Client: Which surface does my nanobody cover on its target, an NfeD-like C-terminal domain-containing protein from Actinomycetes?

The target is: MAADVIGKYARVTAAIKPGHLGEVVIEVRAGTERFLARAADSEAVIPKHAQVLVVGSLGGRTVEVVTV

The starting nanobody is: EVQLVESGGGVVQPGGSLRLSCAASGFTFSSYTMYWYRQAAGIERELIASIKSNGDADYVKSVKGRFTISRDNSENTMYLQMNSLRAEDTGLYYCAKLNRALIRRGRLSREPHFYWGQGTLVTVSS

Computed backbone of the complex, before any changes:
């Protein structure tokens, strides 16, 4: 499941803010998939269109990301 | 100042094992998620594993089941146990610490936010 996305780059499609999940799209073998996302740094703000790296999975199609 | 010092690299045969260490100083180690990356010649660094303060770990698919990340918060040290090593695991292995963006809260993040060690070389020779 989400283990297949760890280490992949993703593009932010809804901004990530402290206390608010955003959204990313990740290119996977079967096309693109949308995931809810939070920043690994809980204080970070990551705007729409930013490129991020998936560094963890929280289950429920939710990932943790860092800016690149 | 933040310092990360990797050690434990070496030359091993395919199927062999190595244990890497990352000694950390200059920050509250127990408060941070820590990361292992590697870099093969001619390729950008790639994430391989992460470990949260509480020990919860995530792995990329290529190493899951073969590598185990762990940490000892009392010794400010993170480890990477690498088993069943393959030629494609050859590379320079880095530990990394995410730089918290407290002073950048509420602004666009445009820069890499990792501190890096100098790396330790792992060579898997057939």
């Amino acid at each position: 499941m989400a283990a297949d996305v760890i280490g992949k780059y993703a593009r932010v499609t809804a901004a990530i803010k402290p206390g608010h999940l955003g959204e990313v799209v990740i290119e996977v073998r079967a096309g693109t998939e949308r995931f809810l996302a939070r920043a690994a740094d809980s204080e970070a703000v990551i705007p729409k269109h930013a490129q991020v790296l998936v560094v963890g999975s929280l289950g429920g199609r939710t990932v943790e990301v860092v800016t690149v | 100042e933040v310092q990360l010092v990797e050690s434990g690299g070496g030359v091993v045969q395919p199927g062999g094992s190595l244990r890497l260490s990352c000694a950390a100083s200059g920050f509250t180690f127990s408060s941070y998620t820590m990361y292992w990356y590697r870099q093969a010649a001619g390729i950008e660094r790639e994430l391989i594993a992460s470990i949260k303060s509480n020990g919860d770990a995530d792995y990329v698919k290529s190493v899951k089941g073969r590598f185990t990340i762990s940490r000892d918060n009392s010794e400010n040290t993170m480890y990477l146990q690498m088993n069943s090593l393959r030629a494609e695991d050859t590379g320079l292995y880095y530990c990394a610490k995410l730089n918290r963006a407290l002073i950048r809260r509420g602004r666009l993040s445009r820069e890499p936010h990792f501190y890096w060690g100098q790396g330790t070389l792992v060579t898997v020779s057939s």

Consultant: It covers a patch of strands carrying target V55, G56, E64 and V66, along with the target's loop residues I6, A40 and D41. Numbering runs sequentially along each chain, without an antibody scheme. All structures and outcomes here come from computer predictions of the interface, with nothing measured in a lab. Each design is compared with the best so far, the incumbent.

Client: What does R107F in the binder's CDR3 do?

Consultant: Predicted affinity is about the same. The arginine only grazes target V45, and the phenylalanine finds no consistent partner. Trading a charge for an aromatic ring seems to matter little at this fringe, so the start remains the incumbent.

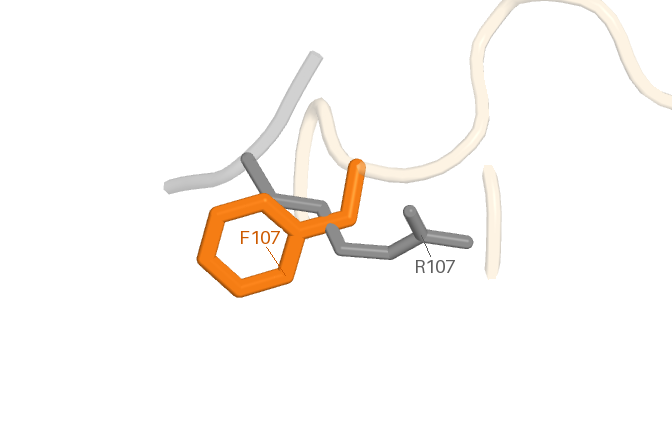
R107F is shown with the old side chain gray and the new one orange; target residues, blue in these close-ups, are too distant to appear here. These views use one predicted model apiece and draw its polar contacts as dashes; a bond that most other predictions lack is treated as absent in the text.

Client: And S50M, in CDR2?

Consultant: Predicted affinity falls. Binder S50 hydrogen-bonds to the backbone of target V55, whereas the methionine design cannot be placed reliably on the target. Methionine lacks the hydroxyl and is probably too long for a spot so near the strand. Serine stays.

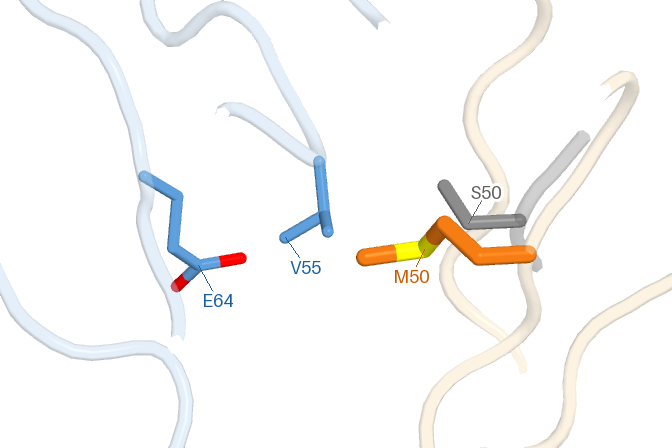
S50M is shown with target V55 and E64.

Client: How about asparagine at binder position 107, R107N?

Consultant: It ties with the incumbent in silico. A faint contact with target V45 gives way to an equally faint one with target V68, and binder H113 settles against target T67. That brings no clear benefit, and R107 is retained.

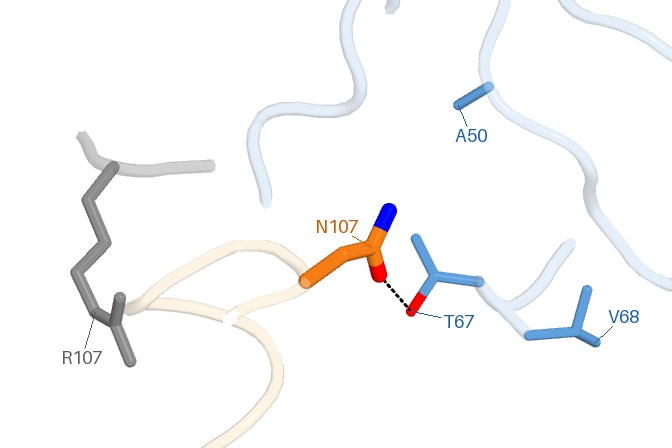
R107N appears with target A50, T67 and V68.

Client: What happens with L98F in CDR3?

Consultant: Predicted affinity is far lower. Binder L98 nestles against target A40, D41 and V66, between a loop and a strand. With phenylalanine, no dependable binding arrangement emerges. Both side chains are hydrophobic, so the larger, rigid ring is the likely problem. The change is dropped.

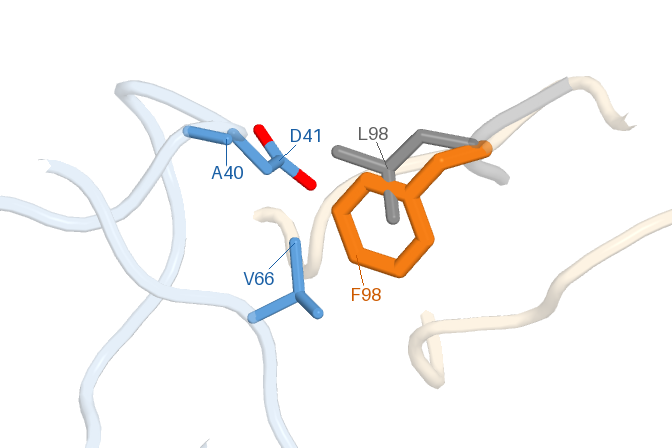
L98F is overlaid on the earlier pose beside target A40, D41 and V66.

Client: Further along that loop, what about L108I?

Consultant: Predicted affinity holds level. The leucine rests on target P47, while the isoleucine keeps no regular contact. Since losing that contact has no evident cost, it probably contributes little. The incumbent stands.

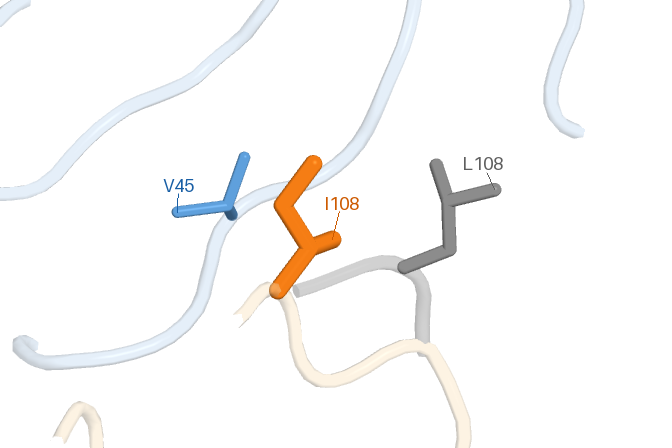
L108I is shown near target V45.

Client: How does N99D, also in CDR3, fare?

Consultant: There is no appreciable difference in silico. Binder N99 just brushes target D41, and the aspartate has no lasting contact. An added negative charge could be repelled by that target aspartate, but this position appears too loosely engaged for it to matter. N99 remains.

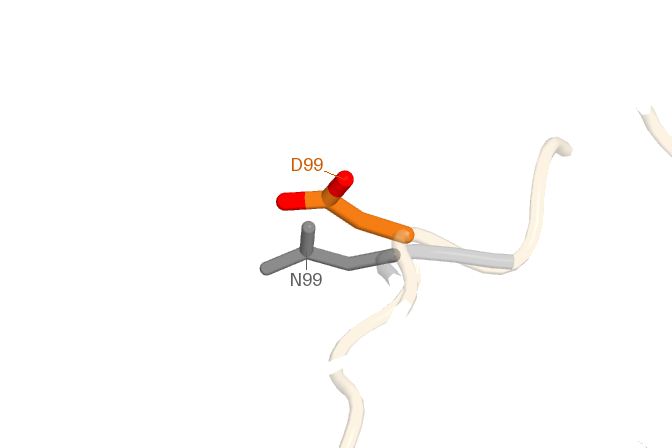
N99D is shown with no target residue near enough to draw.

Client: Back in CDR2, what does D58T do?

Consultant: It underperforms in silico. Binder D58 lies against target I6 and G56, and with threonine the nanobody's placement becomes uncertain. Threonine branches close to the backbone, which may fit poorly against the strand at that glycine, though the lost charge could also matter. Aspartate is kept.

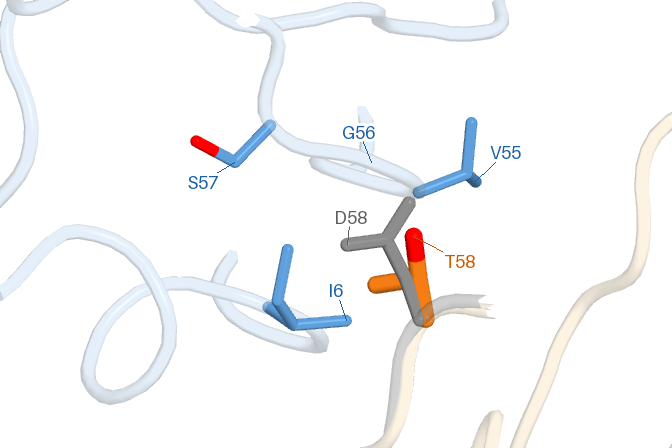
D58T is overlaid on the earlier pose with target I6, V55, G56 and S57.

Client: And L102N in CDR3?

Consultant: Predicted affinity is essentially unchanged. Neither the hydrophobic leucine nor the polar asparagine holds a contact with the target, which fits the flat result. The change is not carried forward.

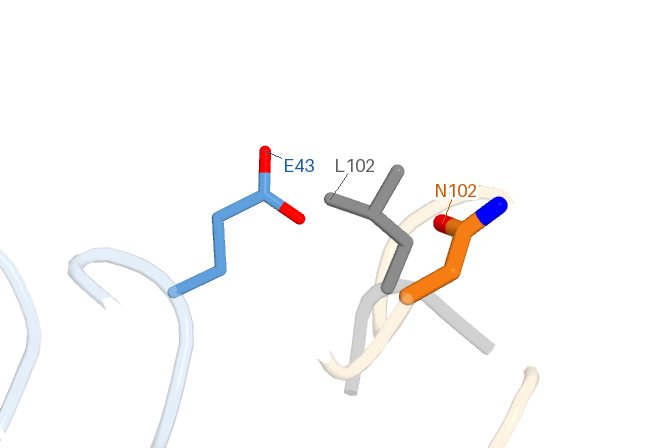
L102N appears with target E43.

Client: What about R100Y in the same loop?

Consultant: Predicted affinity is lower. Binder R100 leans on target D41, putting a positive side chain by an acidic one. Tyrosine removes that charge pairing, a plausible cause, although its complex is too uncertain to read contacts from. Arginine stays.

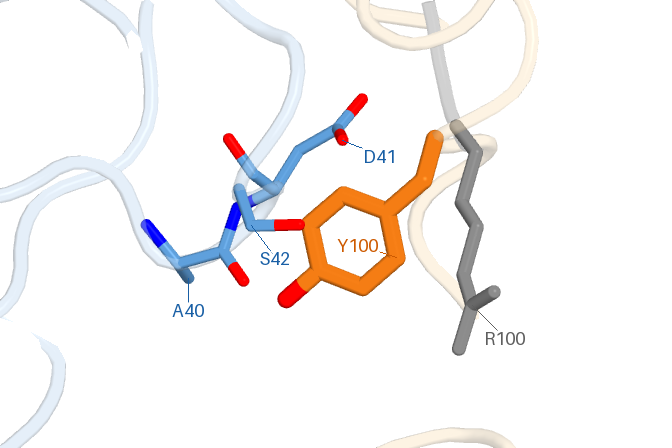
R100Y is overlaid on the earlier pose near target A40, D41 and S42.

Client: What comes of Y35P in CDR1?

Consultant: This design underperforms in silico. Binder Y35 covers the hydrophobic side chain of target V55, while the proline design has no trustworthy docked position. Proline removes the aromatic surface and may also distort the binder's backbone, and this comparison cannot separate the two. The start is still the incumbent.

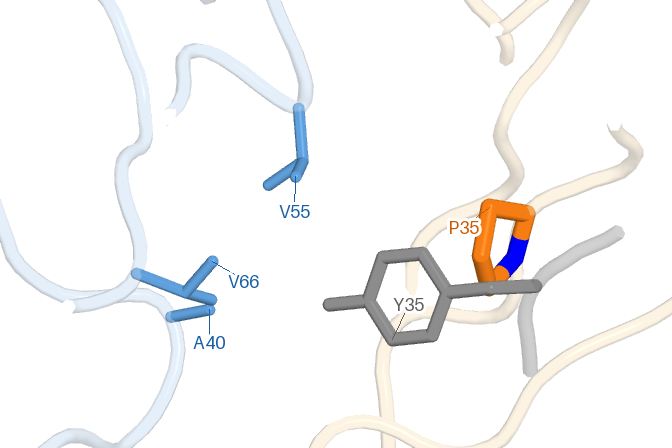
Y35P is shown with target A40, V55 and V66.

Client: How does K52R in CDR2 compare?

Consultant: Predicted affinity rises. The lysine forms a salt bridge with target E64, and arginine preserves it, although it also comes near the positive target R38. Its broad guanidinium group offers more hydrogen-bonding options, which may outweigh that repulsion. The K52R design becomes the incumbent.

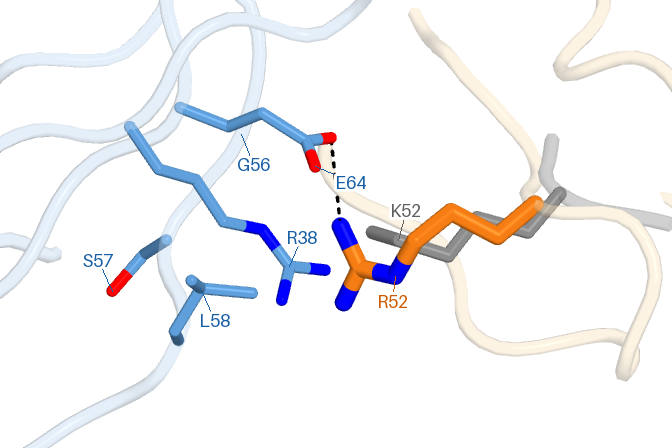
K52R is shown among target R38, G56, S57, L58 and E64.

Client: On that background, what does F114Y in CDR3 do?

Consultant: It outperforms the incumbent in silico. The phenylalanine sits against target V66, whereas the tyrosine only skims target V55 and V66. The ring is preserved and a hydroxyl added, but these lighter contacts do not explain the gain. F114Y is carried forward with K52R.

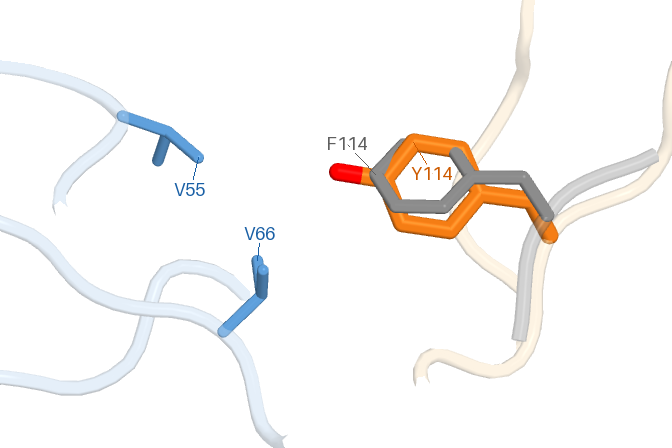
F114Y appears beside target V55 and V66.

Client: What if binder position 52 becomes aromatic, with R52Y?

Consultant: Predicted affinity falls. In the incumbent, R52 makes a salt bridge with target E64 and a hydrogen bond to the backbone of target S57, despite the nearby target R38. Tyrosine makes only glancing contact with target G56, S57, L58 and E64. Losing the polar links apparently costs more than relieving the repulsion returns, so R52 stays.

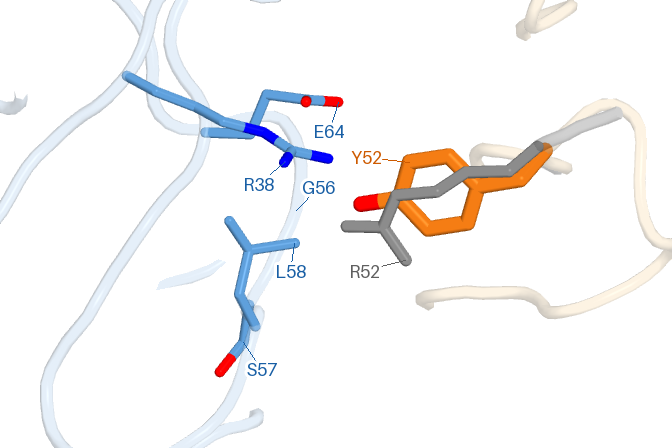
R52Y is shown among target R38, G56, S57, L58 and E64.

Client: And L102A in CDR3?

Consultant: Predicted affinity is higher. Neither leucine nor alanine touches the target consistently, but contacts shift elsewhere. Binder R104 gains a salt bridge with target D41 and rests against target E43, and binder H113 gains a hydrogen bond to target T67. Meanwhile, binder R100 loses a salt bridge it had with target D41.

Alanine may let the loop settle differently. Simply removing leucine may not be enough, since asparagine made no difference, albeit on an earlier background. L102A joins K52R and F114Y in the incumbent.

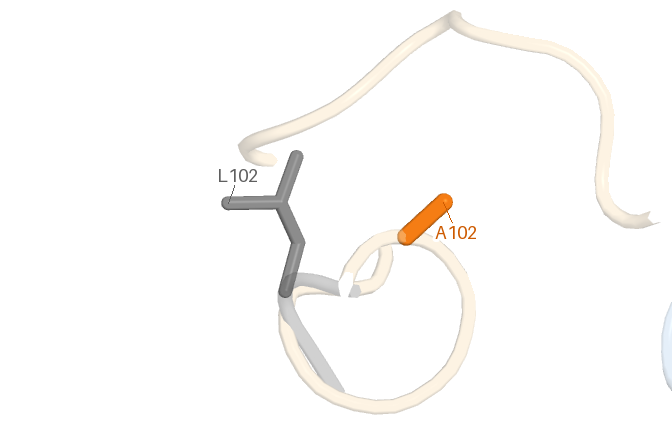
L102A is shown with the old binder overlaid on the new pose and no target residue within drawing range.

Client: How does R100Y fare in this incumbent?

Consultant: It underperforms in silico again. Tyrosine lies against target D41 as arginine does, but binder H113 loses its hydrogen bond to target T67, and binder Y114 loses the close contact it now has with target V66. Arginine may help position the wider loop through its attraction to the acidic patch. It is retained.

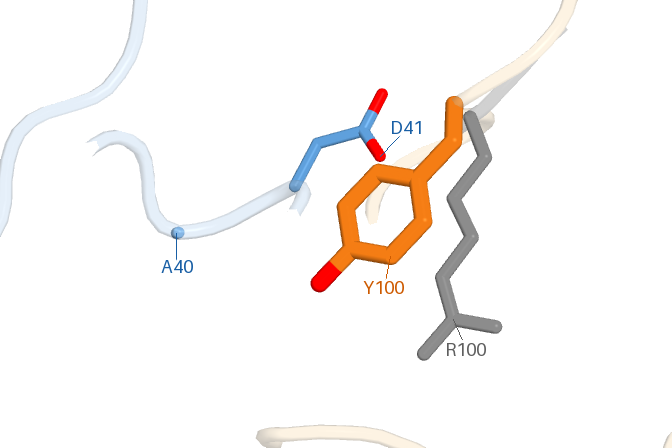
R100Y appears with target A40 and D41.

Client: What does S50D do in CDR2?

Consultant: Predicted affinity falls sharply. The serine's hydrogen bond to the backbone of target V55 gives way to a complex with no reliable arrangement. Aspartate normally cannot donate a side-chain hydrogen bond, and its charge is costly to bury. Together with methionine, it suggests that this spot suits a small, neutral hydrogen-bonding group. S50 stays.

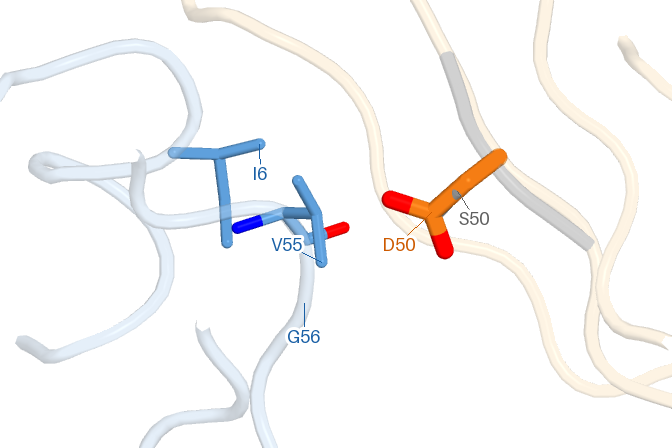
S50D is overlaid on the earlier pose with target I6, V55 and G56.

Client: And L98M in CDR3?

Consultant: Predicted affinity is lower, so leucine is kept. In the incumbent, L98 fits against target A40 and V66. Methionine reaches both and target D41 as well, so lost contacts do not account for the result. Given the phenylalanine outcome too, leucine's compact, branched shape probably fits better than either a flexible chain or a ring.

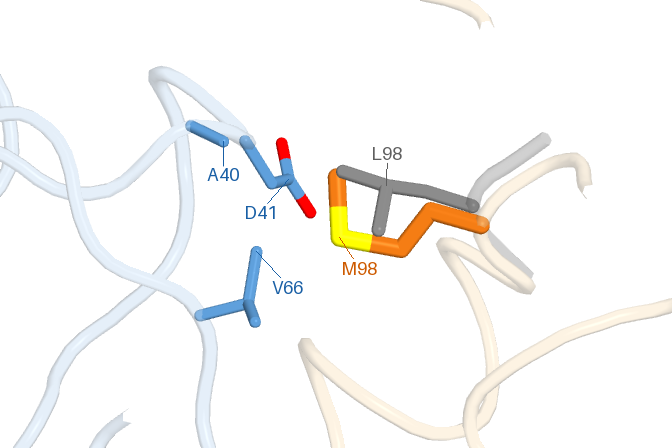
L98M is shown beside target A40, D41 and V66.

Client: Which design is best overall?

Consultant: The one combining K52R, F114Y and L102A. Its predicted affinity is far higher than the start's, and its interface is modelled with confidence.

Its sequence is: EVQLVESGGGVVQPGGSLRLSCAASGFTFSSYTMYWYRQAAGIERELIASIRSNGDADYVKSVKGRFTISRDNSENTMYLQMNSLRAEDTGLYYCAKLNRAAIRRGRLSREPHYYWGQGTLVTVSS

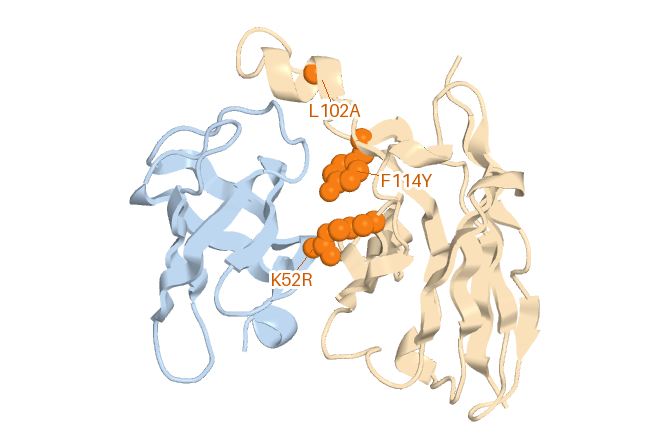
The whole final complex has the target in pale blue and the binder in pale orange, with side chains that differ from the start as orange spheres.

Client: So what does this target want from a binder?

Consultant: The predictions favor a close fit along the target strand from V55 to S57. Binder Y35 and framework L47 give hydrophobic cover to target V55, while the small binder S50 hydrogen-bonds to its backbone. Binder D58 lies against target I6 and G56 and bonds to the backbone of target S57, with framework V60 also meeting target I6. The framework roles rest on contacts alone, as no design varies them. At binder position 52, a positive side chain facing target E64 is preferred, arginine above lysine.

In CDR3, the predictions favor leucine at 98 against target A40 and V66, arginine at 100 beside target D41, and tyrosine at 114 against target V66. Alanine at 102 seems to help indirectly, accompanying links from binder R104 to target D41 and from binder H113 to target T67. Binder positions 99, 107 and 108 tolerate the changes tried.

On the binder, the predictions argue against bulk or charge at 50, phenylalanine or methionine at 98, tyrosine in place of arginine at 52 or 100, threonine at 58 and proline at 35.